# Recognizing a helical surface on a Bacillales sigma factor

A surface that mixes aromatic and aliphatic side chains with amides and charges poses a chemical problem: a binder must cover the nonpolar groups without stranding the polar ones away from water or a partner. Here that surface is a largely helical site on a Bacillales sigma factor, possibly a single domain of it, and the binder is an antibody Fv. All structures and binding effects below are computed, not measured.

Target sequence: MNIKLGLVARAKAGDSDAFQMLIHQEKANLYKMAFVYTRNEDDALEVFQETVYKALISISTLKDDQYVTTWLTRVLINTSVQHRGSGLSFRGLV

Starting antibody: VH: QVQLVQSEAEVKKPGSSVKVSCKASGGIFSILIISWVRQAPGQGLEWMGGIFPLLDITNYAQKFQGRVTITADKSTSTAYMELSSLRSEDTAVYYCARGSLLGLSPKFNALAYWGQGTLVTVSS VL: DIQMTQSPSSLSASVGDRVTITCRASQSIRNALNWYQQKPGKAPKLLIYAAKKLESGVPSRFSGSGSGTDFTLTISSLQPEDFATYYCQQTTPRGRTFGQGTKVEIK

In silico complex, binder last:
């Protein structure tokens, strides 16, 4: 709670260790959600990794630190949709 | 700057195992996928597998399933590839390689950074 | 696993020639295809990713084309430093397989 808000503030300031600790707290839910959208473990890993990177480069734009979990979830959902639309999903090819 | 520095060359006997290390510097280690690729003398490139250290998720090529184990130590920013039951045809240069960052470019499966390679010789 | 077949296995060309290397996947990989250059004694170097996108620092004489199963690397005007072996790689979870390589020799 207070520790998480501290991590968000540090991550927004460019602290890479804080960012990694923040993602550690969220990783299980984010990865499960990526799997729900991709229904393939390798595609889920790709979506999760892209989500983490997008969050890294844009976390400074998060207006209210309390909503970091909702914000991360939104980044993941948008990434999952873009991944499917780009034709990088191989679920249907097998 | 991203750098991948591998352990030194090794000479092994058939039936033994080898464990090659790959120390990463630069970037955020736990969110980077580390891949292992080998090349036998005069032969082409062969993808062996990779690891996502943050989630400790591995993926292996079917050819190496059951013989290869890939691990990562986040505290030292080091990935490892262990190949067991060595045969003479396992004589090769073993590379670690890292994918590119996502989001700015869809490069996450492109191996943009490579280690110097580690020669493993399996002598009969 | 998806198999990748490269052709030709080798070729000889003169400086200034247009060189074309092809790569065929055993099933559709859409645009999940990279090209690498490797010089003797050195690690491979990424040239092209996502079939067509040029990696930073790679000369514009290199280009990639294709989608689905048939892909092409083109060197529009071969230079002496382009003497190397070229590999395609499919990047799907089905083996992330390399082609067998194409050796380009300068005459």
């Amino acid at each position: 709670m207070n520790i998480k808000l501290g991590l968000v503030a540090r991550a927004k300031a460019g602290d890479s260790d804080a960012f990694q600790m923040l993602i550690h707290q969220e990783k299980a839910n984010l990865y499960k959600m990526a799997f729900v959208y991709t229904r393939n473990e390798d595609d889920a890993l790709e979506v999760f990794q892209e989500t983490v990177y997008k969050a890294l480069i844009s976390i400074s734009t998060l207006k209210d630190d309390q909503y970091v979990t909702t914000w991360l979830t939104r980044v993941l959902i948008n990434t999952s949709v873009q991944h499917r639309g780009s034709g990088l999903s191989f679920r249907g090819l097998v | 700057q991203v750098q991948l520095v591998q352990s030194e060359a090794e000479v092994k006997k058939p039936g033994s195992s080898v464990k090659v290390s790959c120390k990463a510097s630069g970037g955020i280690f736990s969110i980077l996928i580390i891949s292992w690729v080998r090349q036998a003398p005069g032969q082409g490139l062969e993808w062996m597998g990779g690891i996502f250290p943050l989630l400790d998720i591995t993926n292996y090529a079917q050819k190496f399933q059951g013989r290869v184990t890939i691990t990562a130590d986040k505290s030292t920013s080091t990935a490892y590839m262990e190949l067991s039951s060595l045969r003479s045809e396992d004589t090769a240069v073993y590379y670690c390689a890292r994918g590119s960052l996502l989001g700015l470019s869809p490069k996450f499966n492109a191996l943009a950074y490579w280690g110097q390679g580690t020669l493993v010789t399996v002598s009969s | 696993d998806i198999q990748m077949t490269q052709s030709p296995s080798s070729l000889s060309a003169s400086v200034g020639d247009r060189v074309t290397i092809t790569c065929r996947a055993s099933q559709s990989i859409r645009n999940a295809l990279n090209w690498y250059q490797q010089k003797p004694g050195k690690a491979p170097k990424l040239l092209i990713y996502a079939a067509k996108k040029l990696e930073s620092g790679v000369p514009s004489r290199f280009s990639g084309s294709g989608s689905g199963t048939d892909f092409t690397l083109t060197i529009s005007s071969l230079q002496p430093e382009d003497f190397a072996t070229y590999y395609c790689q499919q990047t799907t979870p089905r083996g992330r397989t390399f082609g067998q390589g194409t050796k380009v020799e300068i005459k």

Numbering runs sequentially along each chain and follows no antibody convention. Each trial modifies the baseline, the best design so far.

## Heavy CDR1 and light CDR3

Following heavy I28L and light R94Y, the antibody is predicted to bind much more strongly. Heavy Leu28 rests against target Ser16 and Gln20, as isoleucine does, while light Tyr94 reaches target Val94 from a position where arginine has no lasting partner. The backbones of heavy Phe29 and Ser30 gain hydrogen bonds to target Gln20, and light Pro93 meets target Phe90. Both loops may be better seated, but the credit cannot be divided. Both substitutions enter the baseline.

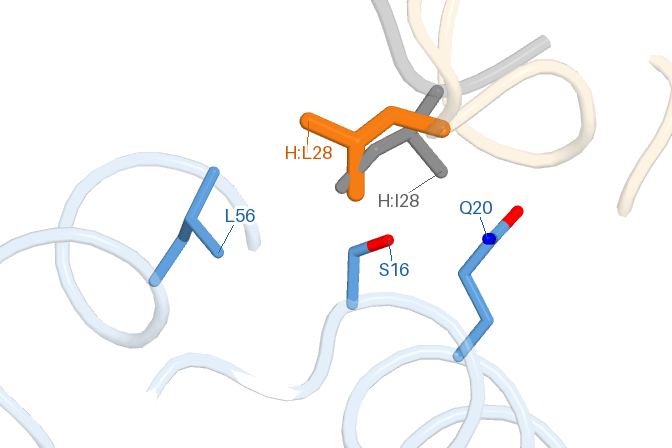
Heavy I28L near target Ser16, Gln20 and Leu56, with the old side chain gray, the new one orange and target residues blue. Throughout, dashed lines are the polar contacts of just the one model drawn; a bond that most other predictions lack is treated as absent in the text.

If heavy I31N is applied, predicted binding falls sharply. Heavy Ile31 lies against target Phe19 and Val52, whereas the asparagine variant cannot be placed reliably on the target. An amide probably gives up water here without finding adequate compensation among these nonpolar groups. The baseline stands.

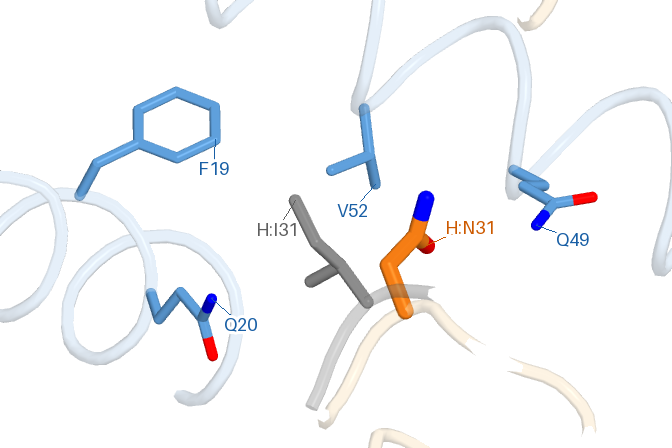
Heavy I31N with target Phe19, Gln20, Gln49 and Val52.

Given heavy I31W, expected binding is greatly diminished. No dependable arrangement replaces the isoleucine's fit against target Phe19 and Val52. Tryptophan offers ample nonpolar surface, so the likely difficulty is the size of its rigid rings. Isoleucine stays.

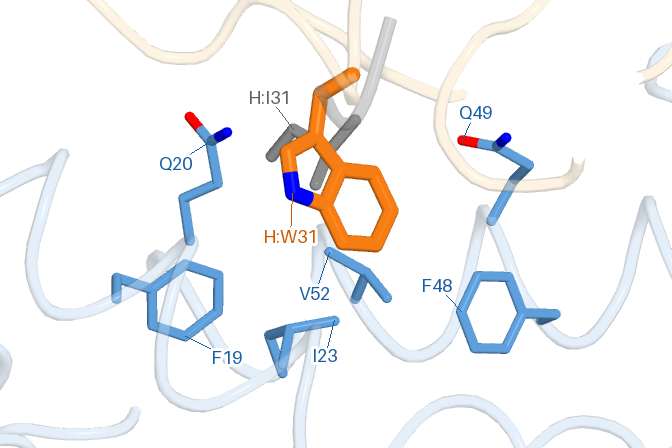
Heavy I31W among target Phe19, Ile23, Phe48 and Val52.

## Heavy CDR2, heavy CDR1 and the light loops

Assessed with heavy L54Y and light R30K, the antibody is predicted to fall far short of the baseline. Heavy Leu54, in CDR2, touches target His24, Lys27 and Phe48, and its backbone hydrogen-bonds to that lysine. Light Arg30, in CDR1, lies against target Gly87. The variant's binding geometry is uncertain. Tyrosine may crowd the site, although the light substitution could also contribute, and neither is kept.

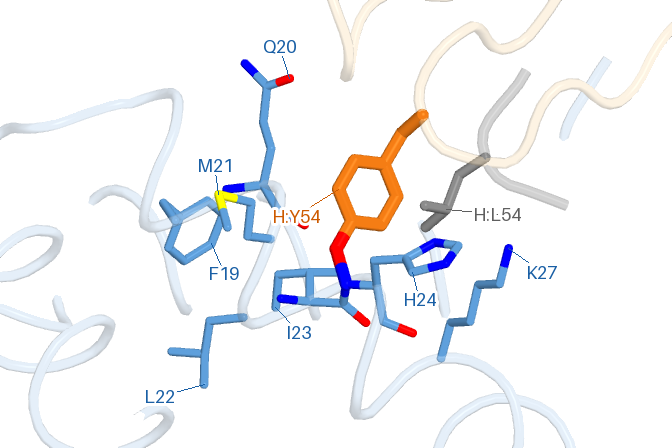
Heavy L54Y beside target Gln20, Ile23, His24 and Lys27.

With heavy L28T and light T91Y, the modelled complex seems far more loosely bound. In the baseline, heavy Leu28 covers target Ser16 and Gln20, while light Thr91, in CDR3, has no persistent target contact. The variant yields no trustworthy structure, so lost packing at one position cannot be distinguished from added bulk at the other. Both are discarded.

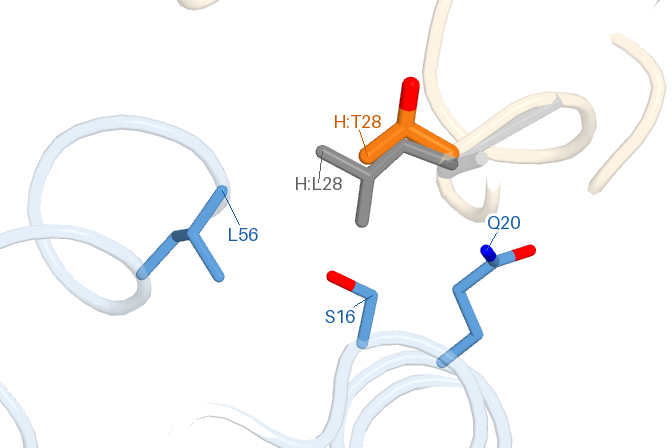
Heavy L28T near target Ser16, Gln20 and Leu56.

Following heavy L54G and L55M, the antibody is predicted to bind much more weakly. The two leucines share target Lys27 and Phe48, with heavy Leu55 also reaching target Tyr31; the new contacts cannot be assigned with confidence. Glycine removes a side chain and frees the backbone, and methionine is more flexible than leucine, so the pair may leave CDR2 poorly shaped. The baseline is retained.

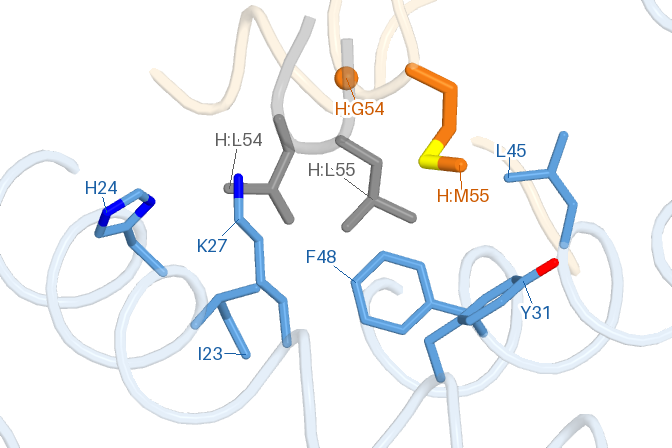
Heavy L54G and L55M with target His24, Lys27, Tyr31 and Phe48.

If heavy L55F and I57L are applied, computed binding goes down. Heavy Phe55 keeps the leucine's partners, target Lys27, Tyr31 and Phe48. Farther along CDR2, heavy Leu57 holds target Leu45 but loses the isoleucine's contact with target Tyr31. That loss or a poorer fit of the flat ring could be responsible. Neither substitution is adopted.

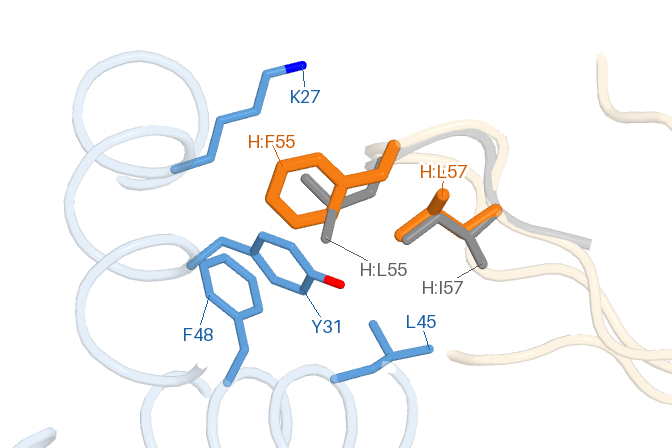
Heavy L55F and I57L with target Lys27, Tyr31, Leu45 and Phe48.

## Heavy CDR3 and light CDR1

Given heavy L101T and light I29Y, expected binding is diminished. Heavy Leu101 meets target Tyr53 through both packing and a backbone hydrogen bond, whereas threonine only grazes it. Light Tyr29 exchanges a marginal contact with target Leu93 for a hydrogen bond to the backbone of target Ser89.

The antibody also shifts. Heavy Ile33 and Phe52 give up target Gln49 and Leu45 and meet target Phe90, Leu93 and Val94, while heavy Leu54 loses target His24. The new contacts apparently do not repay the lost ones, and the baseline stands.

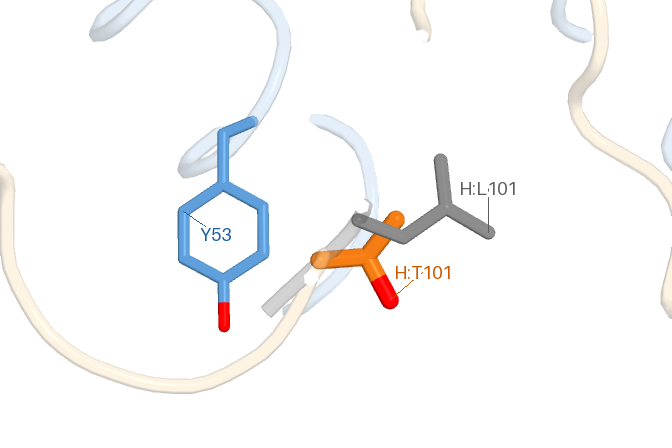
Heavy L101T beside target Tyr53.

## Heavy CDR1 and CDR2 against the helices

Assessed with heavy I31L and I57K, the antibody is predicted to outperform the baseline. Heavy Leu31 retains target Phe19 and Val52 and adds target Gln20 and Ile23. Heavy Lys57 keeps target Tyr31 but releases target Leu45. Leucine branches farther from the backbone than isoleucine and may fill this site more fully, although the trial does not isolate its effect. Both substitutions are carried forward.

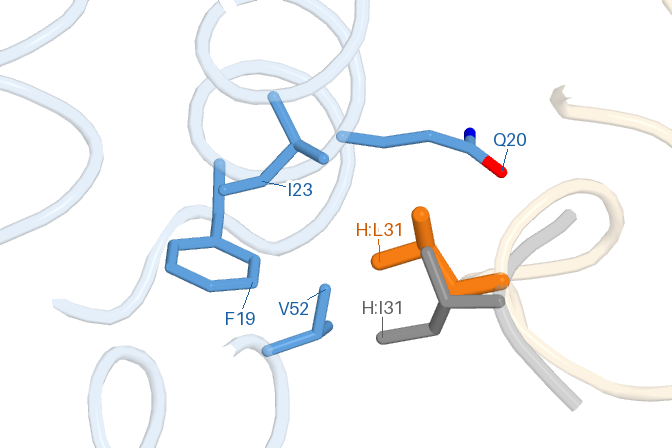
Heavy I31L among target Phe19, Gln20, Ile23 and Val52.

With heavy L31R, the modelled complex seems much more loosely bound. Leucine's fit among target Phe19, Gln20, Ile23 and Val52 gives way to an uncertain placement of the antibody. A long, charged side chain is probably costly to bury in these mostly nonpolar surroundings. Leucine remains.

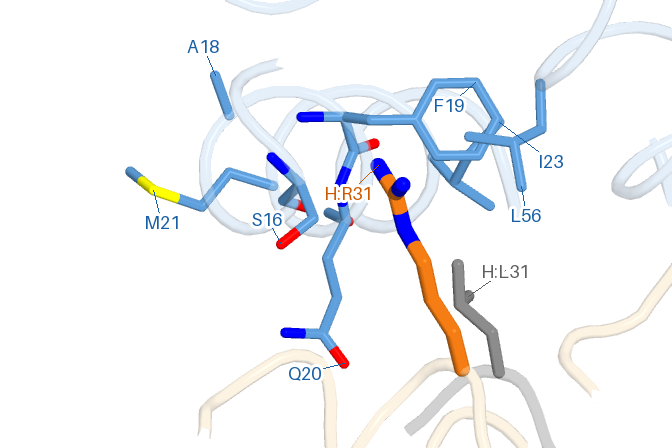
Heavy L31R, superimposed on the earlier design's pose, near target Phe19, Gln20, Ile23 and Leu56.

Following heavy L55V, the antibody is predicted to bind more weakly. Leucine sits against target Lys27, Tyr31 and Phe48, but valine merely brushes target Lys27, Leu45 and Phe48. Heavy Lys57 also leaves target Tyr31 for a salt bridge with target Glu41. Valine appears too short, and the new ion pair does not make up the difference. The substitution is dropped.

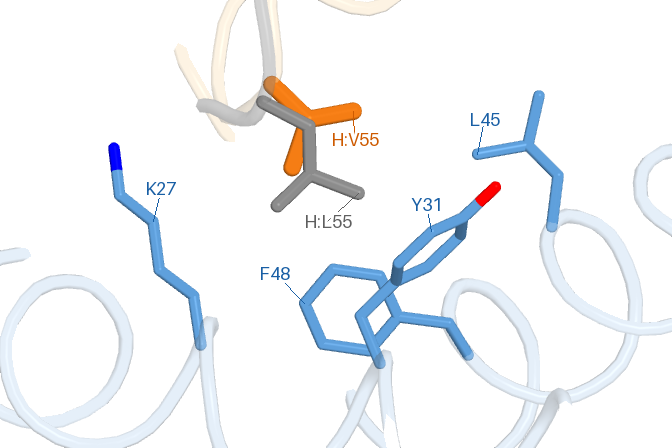
Heavy L55V with target Lys27, Tyr31, Leu45 and Phe48.

If heavy L54I is applied, predicted binding goes up. Isoleucine preserves the contacts with target His24, Lys27 and Phe48, including the backbone hydrogen bond. Elsewhere, heavy Lys57 reaches target Leu45, and the backbone of heavy Leu104 hydrogen-bonds to target Tyr53. The unchanged local partners do not explain the gain, which may reflect subtly different seating. Heavy Ile54 joins the baseline.

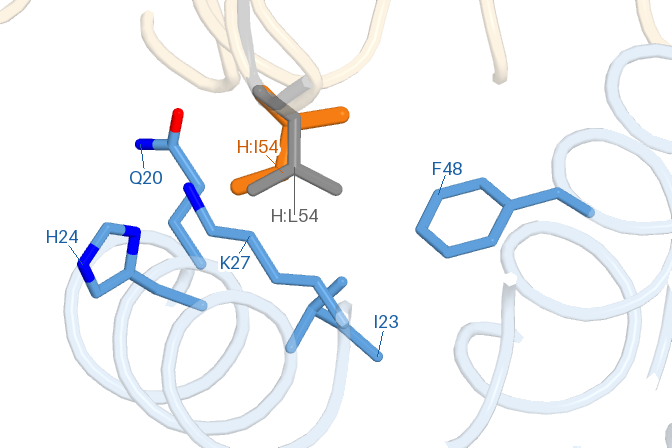
Heavy L54I near target Ile23, His24, Lys27 and Phe48.

## Around target Gln49 and Tyr53

Given heavy L102R, expected binding is essentially unaltered. Neither side chain at this CDR3 position engages the target consistently, which may explain why a charge is tolerated. Heavy Lys57 gains a salt bridge to target Glu41, while heavy Phe52 loses target Leu45 and light Arg30 loses target Gly87. The baseline is kept.

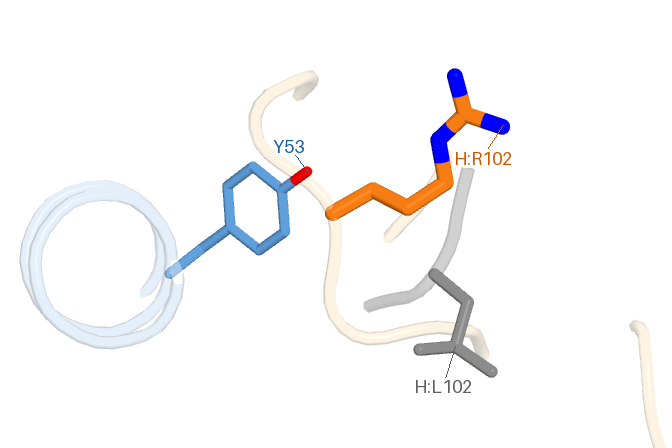
Heavy L102R near target Tyr53, with the old antibody superimposed on the new pose.

Assessed with heavy I33T and G103V, the antibody is predicted to perform about like the baseline. Before and after, heavy position 33 in CDR1 only skims target Gln49, as heavy position 103 in CDR3 does target Tyr53. Such glancing contacts probably contribute little, and neither substitution is retained.

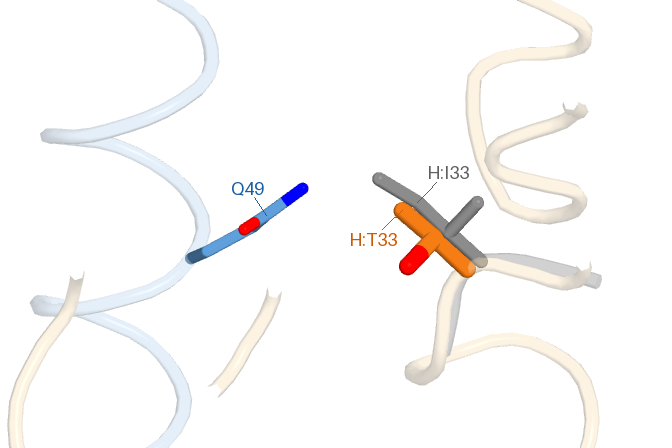
Heavy I33T beside target Gln49.

## Facing target Val52 and Asp42

With heavy L31T and light P93V, the modelled complex seems more loosely bound. Of the leucine's partners, heavy Thr31 keeps only target Val52. In CDR3, light Val93 retains proline's contact with target Asp42 and adds a backbone hydrogen bond to it, but loses target Phe90.

As the antibody shifts, heavy Leu28 trades target Gln20 for Phe19 and Leu56, heavy Ile54 trades target Lys27 for Ile23, and heavy Leu104 loses its hydrogen bond to target Tyr53. Small, polar threonine may underfill its site, though removing proline could matter too. Neither substitution is kept.

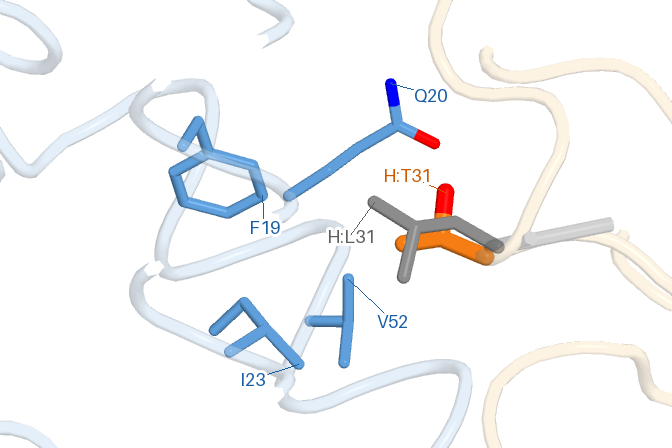
Heavy L31T among target Phe19, Gln20, Ile23 and Val52.

## The interface as a whole

The best design carries heavy I28L, I31L, L54I and I57K with light R94Y. Its interface is confidently modelled, and its predicted binding is far stronger than at the start.

Final antibody: VH: QVQLVQSEAEVKKPGSSVKVSCKASGGLFSLLIISWVRQAPGQGLEWMGGIFPILDKTNYAQKFQGRVTITADKSTSTAYMELSSLRSEDTAVYYCARGSLLGLSPKFNALAYWGQGTLVTVSS VL: DIQMTQSPSSLSASVGDRVTITCRASQSIRNALNWYQQKPGKAPKLLIYAAKKLESGVPSRFSGSGSGTDFTLTISSLQPEDFATYYCQQTTPYGRTFGQGTKVEIK

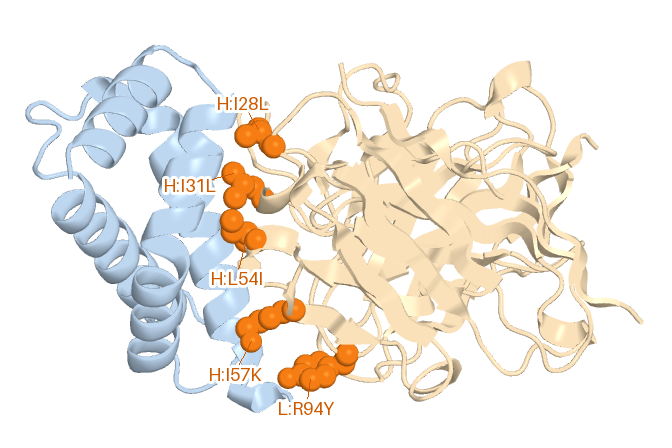
The final complex, with the target pale blue, the antibody pale orange and side chains that differ from the start as orange spheres.

The predictions favor medium-sized aliphatic side chains against the target helices: leucine at heavy 31 for target Phe19, Ile23 and Val52, and isoleucine at heavy 54 with leucine at heavy 55 around target Lys27 and Phe48. Heavy Phe52 extends this cover over target Leu45 and Gln49, while heavy Leu101, Pro106 and Phe108 gather on target Tyr53. Heavy backbone hydrogen bonds serve target Gln20, Lys27 and Tyr53. Light Arg30 bonds to the backbone of target Gly87 and Ser89, and light Thr92 and Pro93 cover target Phe90. Heavy Leu28 with light Tyr94, and heavy Leu31 with Lys57, show their advantage only as pairs.

The predictions disfavor polar, charged or very bulky residues at heavy 31 and shortening at heavy 55. Paired trials also counsel caution with glycine or tyrosine at heavy 54 and threonine at heavy 28 or 101. The changes tried at heavy 33, 102 and 103 offer little, and a new hydrogen bond or salt bridge is not expected to repay the loss of close nonpolar packing.